Engineer: The target is a DUF4177 domain-containing protein from Cystobacterineae, possibly just one domain of it: MAPRRFEYRLVQSQEGRVTFVNGHWAGRVPIEEASRSTKPFESCLSVVDWLQTEGQQGWELVSATVEAAGGQNLTRLYLKRELG

The starting design is an antibody Fv: VH: EVQLVQSGAEVKKPGSSVKVSCKASGYTFSAYAISWVRQAPGQGLEWMGVIITFPNIINYAQKFQGRVTITADESTSTAYMELSSLRSEDTAVYYCARTPVSGDYADTYWGQGTLVTVSS VL: NFMLTQPHSVSESPGKTVTISCTRSSGSVELYGVQWYQQRPGSAPTTVIYENNKRPSGVPDRFSGSIDSSSNSASLTISGLKTEDEADYYCQSSDFLLWTAVFGGGTKLTVL

Predicted structure:
């Protein structure tokens, strides 16, 4: 019996919003445009909405950690999805 | 064309500080990382730290924590690296580089390097 | 934190192919990605591969990059080796959750 196989995804959130997935900007507008906005995280989904959306694609939250870095709280989310 | 132009060479005494500038052009400064990397004579590349003005992250290699300060001035598109309490082993070429710490990559671009010599 | 391990030196004859390895000690190389830099003496580094296998404009297609998930390593391959390829080569990877970067120790390529 072959072992079950998984792929993993590393996610960063800031101010309750998903900002980076595997190091890629996750906002719905380009990072350059967001950086100039008065509401720069507005195009990023909330963590809950993001998890709901990705869960429909088979992604499961494995763990979450919180770190203080540079005067901000950064939340890391570790997700997995089974390979078919 | 992306360009990173650094300040000129410096000669410093032990115990002093040095501040190297890196003026960026050709891209949206606030949306990309600037890393600082040094190379002692005959040695490899050593990452010192990074600044990303959006989303406002500054981080340092543990070796330099407490001695290095990295800042940026968005109005002039200039990043700075200040290294304090200089010792002779800090003699190196110091590079700024626009590096892909976010994963949304164009090519990494390097400044020309700034030689800092620390001698008594 | 993690380390990147490269061979100290490699050598090969003009016209041949050389492969330089870069092993990441923790965290998947496939997930975090690898960049490769070329440095000639007295010069700033230049990028030859980014995001594992992409070439910047102006880099010859004889430079290629690959990864091997089973050994958690990346490779820079230079085919049709030329004397001008003699340089130091560095791999670099990051931890984008900690916003840190790490360089390998570098590999001196000699073209004989």
């Amino acid at each position: 019996m072959a072992p079950r196989r998984f792929e993993y995804r590393l996610v960063q959130s800031q101010e309750g919003r998903v900002t980076f997935v595997n190091g890629h900007w996750a906002g719905r507008v380009p990072i350059e445009e967001a950086s100039r906005s008065t509401k720069p995280f507005e195009s990023c989904l909330s963590v809950v909405d993001w998890l709901q959306t990705e869960g429909q694609q088979g992604w499961e939250l494995v763990s979450a950690t919180v770190e203080a870095a540079g005067g901000q709280n950064l939340t890391r989310l570790y997700l997995k999805r089974e390979l078919g | 064309e992306v360009q990173l132009v650094q300040s000129g060479a410096e000669v410093k005494k032990p115990g002093s500080s040095v501040k190297v500038s890196c003026k960026a052009s050709g891209y949206t400064f606030s949306a990309y990382a600037i890393s600082w990397v040094r190379q002692a004579p005959g040695q490899g590349l050593e990452w010192m730290g990074v600044i990303i003005t959006f989303p406002n992250i500054i981080n340092y290699a543990q070796k330099f924590q407490g001695r290095v300060t990295i800042t940026a001035d968005e109005s002039t598109s200039t990043a700075y690296m200040e290294l304090s309490s200089l010792r002779s082993e800090d003699t190196a070429v110091y590079y700024c580089a626009r590096t892909p710490v976010s994963g949304d990559y164009a090519d990494t671009y390097w400044g020309q390097g700034t030689l800092v010599t620390v001698s008594s | 934190n993690f380390m990147l391990t490269q061979p100290h030196s490699v050598s090969e004859s003009p016209g041949k192919t050389v492969t330089i390895s870069c092993t990441r000690s923790s965290g998947s190389v496939e997930l975090y990605g690898v960049q490769w830099y070329q440095q000639r003496p007295g010069s700033a580094p230049t990028t030859v591969i980014y995001e594992n296998n992409k070439r910047p404009s102006g880099v010859p297609d004889r430079f290629s990059g690959s990864i091997d998930s089973s050994s958690n390593s990346a490779s820079l391959t230079i085919s049709g080796l030329k004397t001008e390829d003699e340089a130091d080569y560095y791999c670099q990877s990051s931890d984008f959750l900690l916003w840190t970067a790490v360089f390998g120790g570098g590999t001196k390529l000699t073209v004989l």

How does it sit on the target?

Analyst: The structures, and every verdict on whether a mutation helps, hurts or leaves binding alone, are computed rather than measured. HC and LC mark the antibody's heavy and light chains, numbered sequentially along each sequence; residues without a prefix are the target's.

The heavy chain meets the helical residues I31, E32, S35 and R36. HC F54 lies among W25, I31, A34, S35, P40 and F41, while CDR-H3 reaches H24. In CDR-L3, LC F96, LC L97 and LC W99 cover a strand surface that includes L10, Q12, F20 and Y78.

Engineer: What does HC I52V+G103P+Y105Q do?

Analyst: Predicted affinity is much higher, and this variant becomes the current lead. HC P103 rests against H24, replacing the glycine's backbone hydrogen bond. HC Q105 touches I31 and hydrogen-bonds to E32, where the tyrosine had no stable contact. HC S102 gains contact with W25, including a bond to its backbone, while HC Y32 loses its bond to E32. HC position 52 makes no lasting contact either way. Proline may stiffen the loop usefully, but no single mutation can be credited.

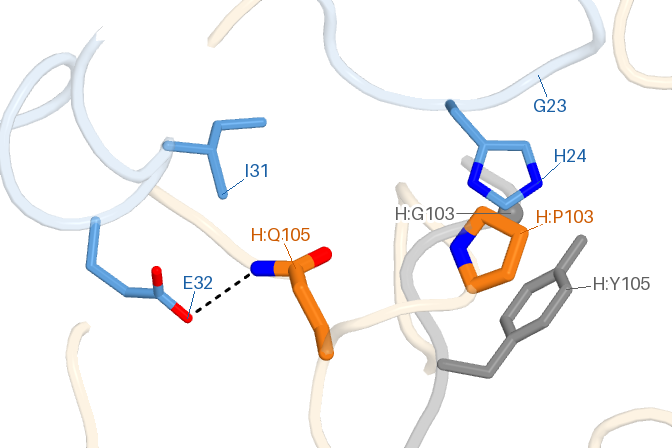
HC G103P+Y105Q, with old side chains gray, new ones orange, and target residues G23, H24, I31 and E32 blue. Only one of the repeated predictions is pictured each time, with dashes for its possible hydrogen bonds; only those that persist from model to model count as bonds in the text.

Engineer: And HC S102R on that lead?

Analyst: The predicted effect is negative. Arginine lies against F20 and gives up serine's bond to the W25 backbone, while HC Q105 loses I31 and E32. The long side chain probably cannot fit where serine sits.

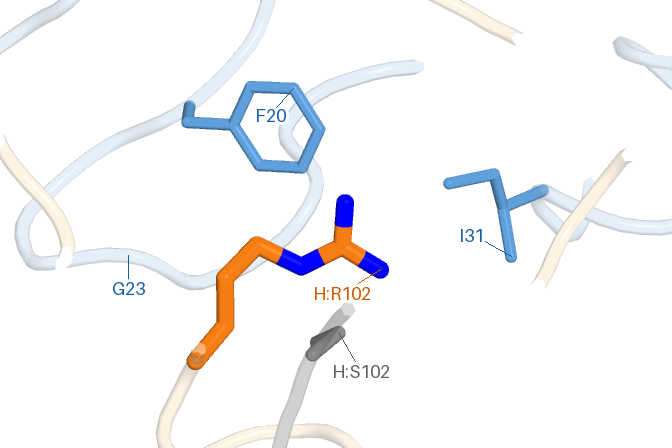
HC S102R near F20, G23 and I31, with the old binder laid onto the new pose.

Engineer: What about LC L98F?

Analyst: Predicted affinity is about the same, so leucine stays. It only grazes R76, and although phenylalanine makes fuller contact there, the extra surface seems to add little.

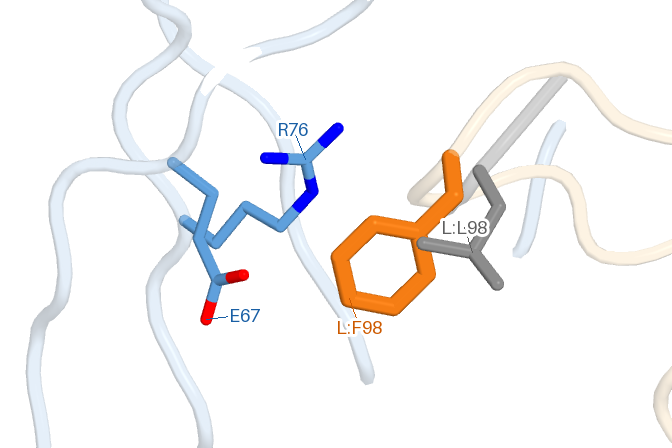
LC L98F beside E67 and R76.

Engineer: How does LC F96Q fare?

Analyst: It has a strongly negative predicted effect. The ring covers L10, N22 and G23, whereas glutamine merely brushes G23, and HC Q105 also loses its helix contacts. A flexible polar side chain appears a poor substitute for a flat hydrophobic one.

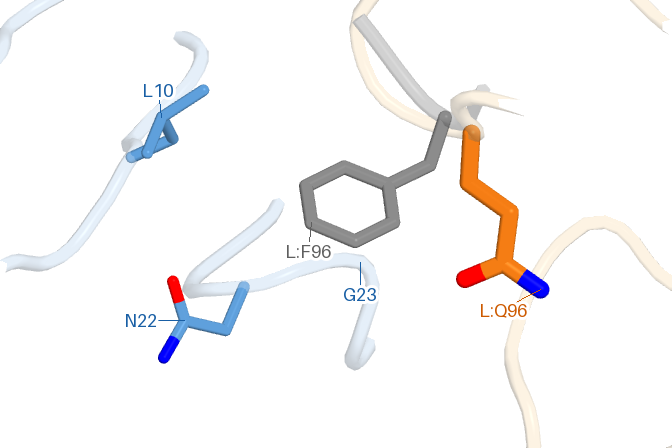
LC F96Q with L10, N22 and G23.

Engineer: And LC F96V at the same position?

Analyst: Predicted affinity is lower, so phenylalanine remains. Valine holds G23 but loses L10 and N22. The drop is milder than with glutamine, suggesting that hydrophobic character helps but reach matters too.

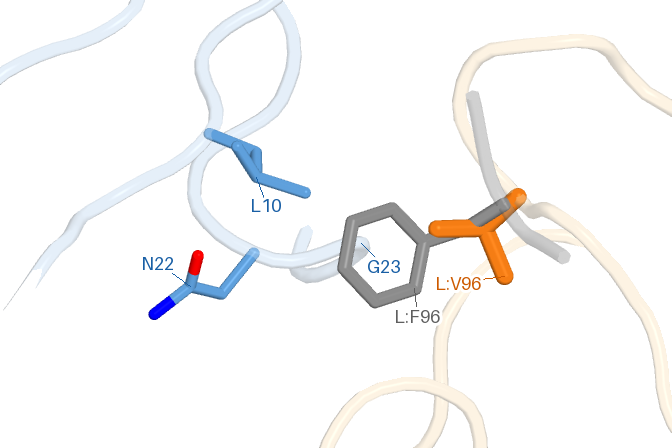
LC F96V with L10, N22 and G23.

Engineer: What happens with LC W99L?

Analyst: Much lower affinity is predicted. Tryptophan lies against Q12 and F20 and hydrogen-bonds to Q12; leucine keeps no consistent contact. It lacks both the broad ring and the indole NH, and a new salt bridge between LC D95 and R76 evidently does not compensate.

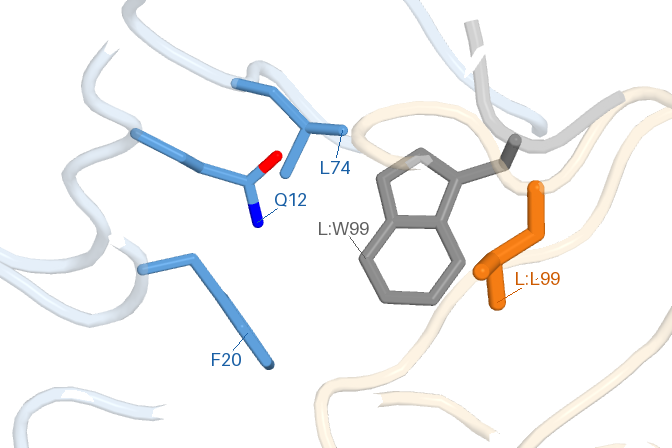
LC W99L near Q12, F20 and L74.

Engineer: What about HC F54R+I57T together with LC L31I?

Analyst: The predicted effect is strongly negative. In the current lead, HC F54 occupies the largely hydrophobic patch around W25 and I31, HC I57 touches L74, and LC L31 touches N22. The variant cannot be placed reliably, so its contacts are unknown. Putting a charge in that patch is a plausible cause, but the three mutations are not separated.

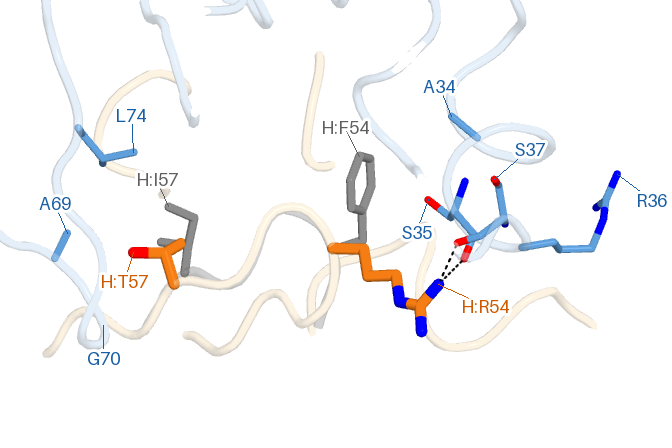
HC F54R+I57T with nearby residues including A34, S35, G70 and L74.

Engineer: And HC A31W+Y32K with LC Y32I?

Analyst: This variant's predicted affinity is far lower. HC W31 adds I31 to the alanine's contact with E32, but the replacements for the two tyrosines lose their faint contacts with E32 and L10. HC T28 loses its bond to R36, and HC S102 switches from the W25 backbone to that of G23. Added bulk may displace the heavy-chain loops, though no one mutation can be blamed.

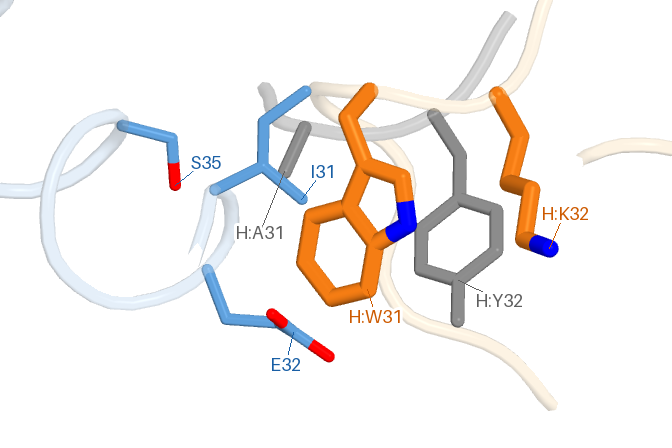
HC A31W+Y32K beside I31, E32 and S35.

Engineer: What does LC L98Q do?

Analyst: The predicted effect is positive, making this the current lead. Where leucine skimmed R76, glutamine hydrogen-bonds to E67, and the HC P55 backbone gains a bond to Q72. Since phenylalanine made no difference here, a polar side chain seems better suited to these charged neighbours.

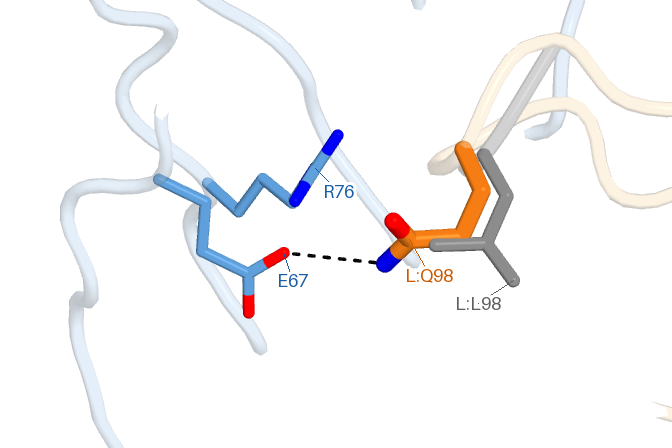
LC L98Q beside E67 and R76.

Engineer: How about HC F54D on its own?

Analyst: Predicted affinity is far lower. Phenylalanine contacts W25, I31, S35, P40 and F41, and with aspartate no trustworthy arrangement of the complex emerges. A short carboxylate would leave that surface uncovered and be costly to bury, which also fits the suspicion about arginine here.

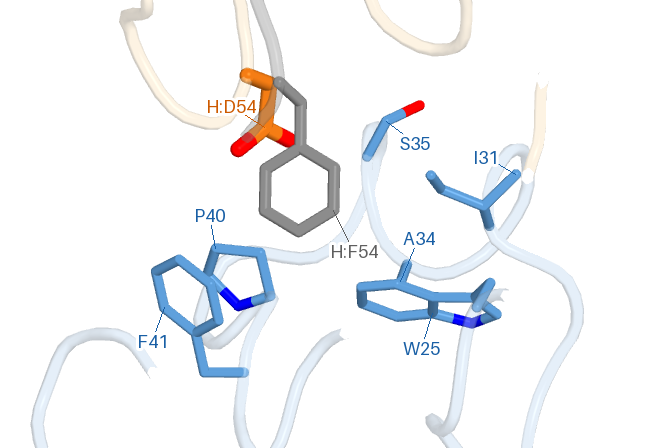
HC F54D laid onto the earlier design's pose, among W25, I31, A34, S35, P40 and F41.

Engineer: And its neighbour, HC P55L?

Analyst: Higher affinity is predicted, and the variant becomes the current lead. Leucine keeps the backbone bonds to Q14 and Q72 and the contacts with F20 and F41, though not proline's packing against Q14. HC S30 gains a bond to the S35 backbone, while HC F54 loses P40 and F41. Leucine may fit the two aromatic rings better, but the contacts alone don't explain the gain.

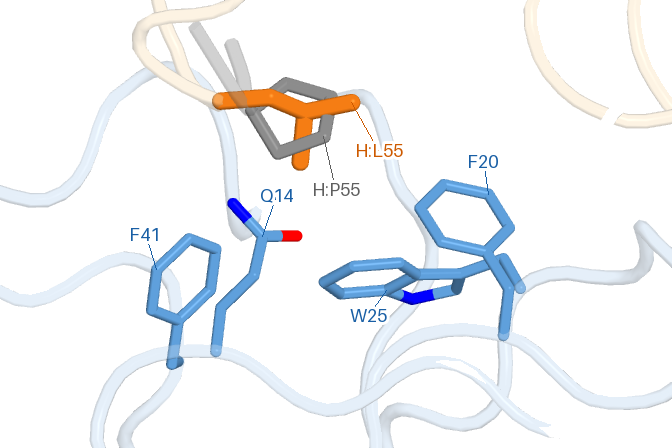
HC P55L with Q14, F20, W25 and F41.

Engineer: What comes of LC L31M?

Analyst: The predicted effect is neutral, and leucine is retained. Methionine exchanges contact with N22 for contact with L10, apparently an even trade.

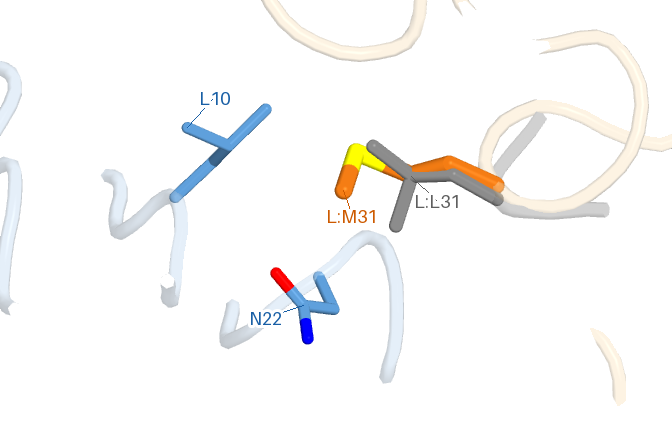
LC L31M near L10 and N22.

Engineer: What about HC P103L?

Analyst: Predicted affinity hardly moves, so proline stays. Leucine keeps H24 and adds packing and a backbone-to-backbone bond with G23, while HC L55 loses its bond to Q72. These changes may cancel, and proline's rigidity does not appear essential.

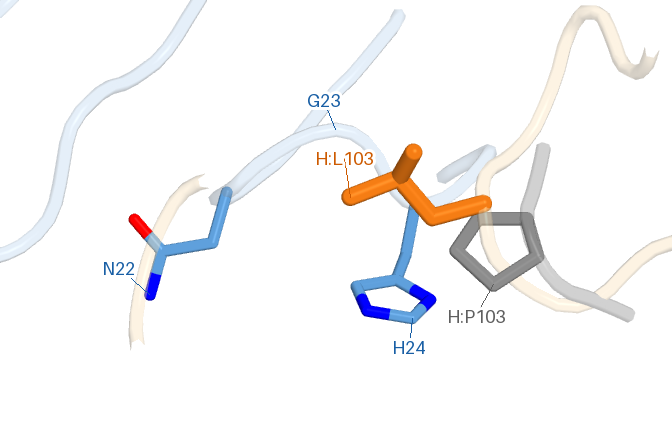
HC P103L beside N22, G23 and H24.

Engineer: And LC L97M?

Analyst: No real change in affinity is predicted, and the current lead stands. Methionine preserves leucine's contacts with L10, R76 and Y78 and adds V11, while LC Q98 loses its bond to E67. Either hydrophobic side chain seems to serve.

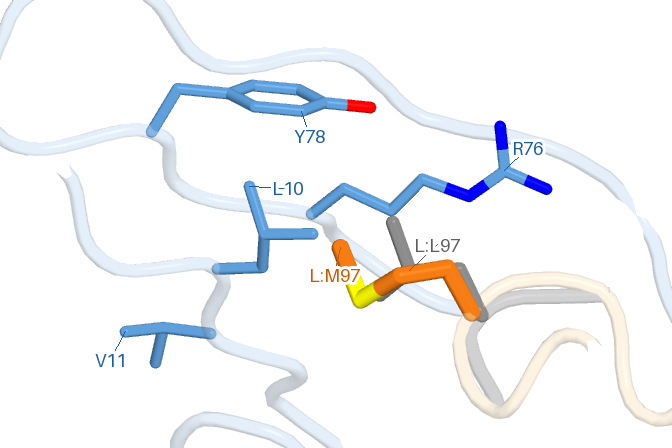
LC L97M among L10, V11, R76 and Y78.

Engineer: How does HC L55I compare?

Analyst: It is level with the current lead in predicted affinity and is not carried forward. Isoleucine makes the same backbone bonds to Q14 and Q72 and touches F20 and F41. The bond from LC Q98 to E67 again disappears without evident cost, so it may not fully explain glutamine's earlier benefit.

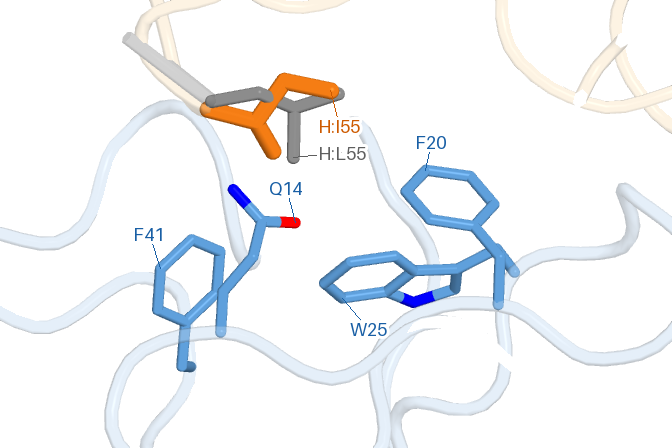
HC L55I with Q14, F20, W25 and F41.

Engineer: What does HC S102D do?

Analyst: Its predicted effect is neutral, leaving serine in place. Aspartate keeps the bond to the W25 backbone and adds contact with H24. Set beside arginine, this suggests the position suits a short side chain able to accept that bond.

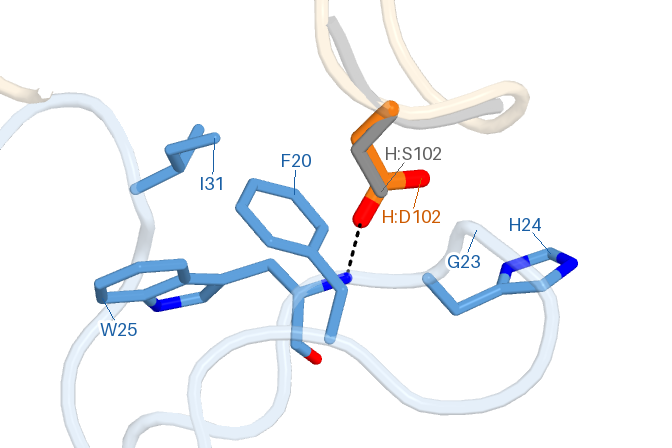
HC S102D near F20, G23, H24, W25 and I31.

Engineer: Which design is best overall?

Analyst: The one carrying HC I52V+P55L+G103P+Y105Q and LC L98Q. Its predicted affinity is much higher than the starting design's, and its interface is modelled with confidence.

Its sequence is: VH: EVQLVQSGAEVKKPGSSVKVSCKASGYTFSAYAISWVRQAPGQGLEWMGVIVTFLNIINYAQKFQGRVTITADESTSTAYMELSSLRSEDTAVYYCARTPVSPDQADTYWGQGTLVTVSS VL: NFMLTQPHSVSESPGKTVTISCTRSSGSVELYGVQWYQQRPGSAPTTVIYENNKRPSGVPDRFSGSIDSSSNSASLTISGLKTEDEADYYCQSSDFLQWTAVFGGGTKLTVL

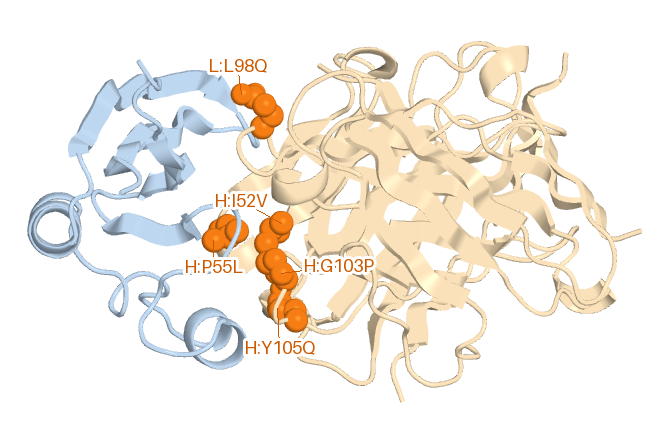
The whole final complex, with the target pale blue, the binder pale orange, and side chains that differ from the start as orange spheres.

Engineer: So what does this target want from a binder?

Analyst: The predictions favor three aromatic anchors: HC F54 against W25 and I31, LC F96 across L10, N22 and G23, and LC W99 on Q12 and F20. Beside them, they favor leucine or isoleucine at HC 55, facing F20 and F41, and leucine or methionine at LC 97, facing L10, R76 and Y78.

Polar side chains suit other sites: serine or aspartate at HC 102 for the W25 backbone, and glutamine at LC 98 near E67. HC T28 and HC S30 hydrogen-bond to the helix. HC V52, HC P103 and HC Q105 are supported only as a group, and leucine does about as well at HC 103.

The predictions argue against charge at HC 54, smaller non-aromatic residues at LC 96 or LC 99, arginine at HC 102, and the combination of HC A31W+Y32K with LC Y32I.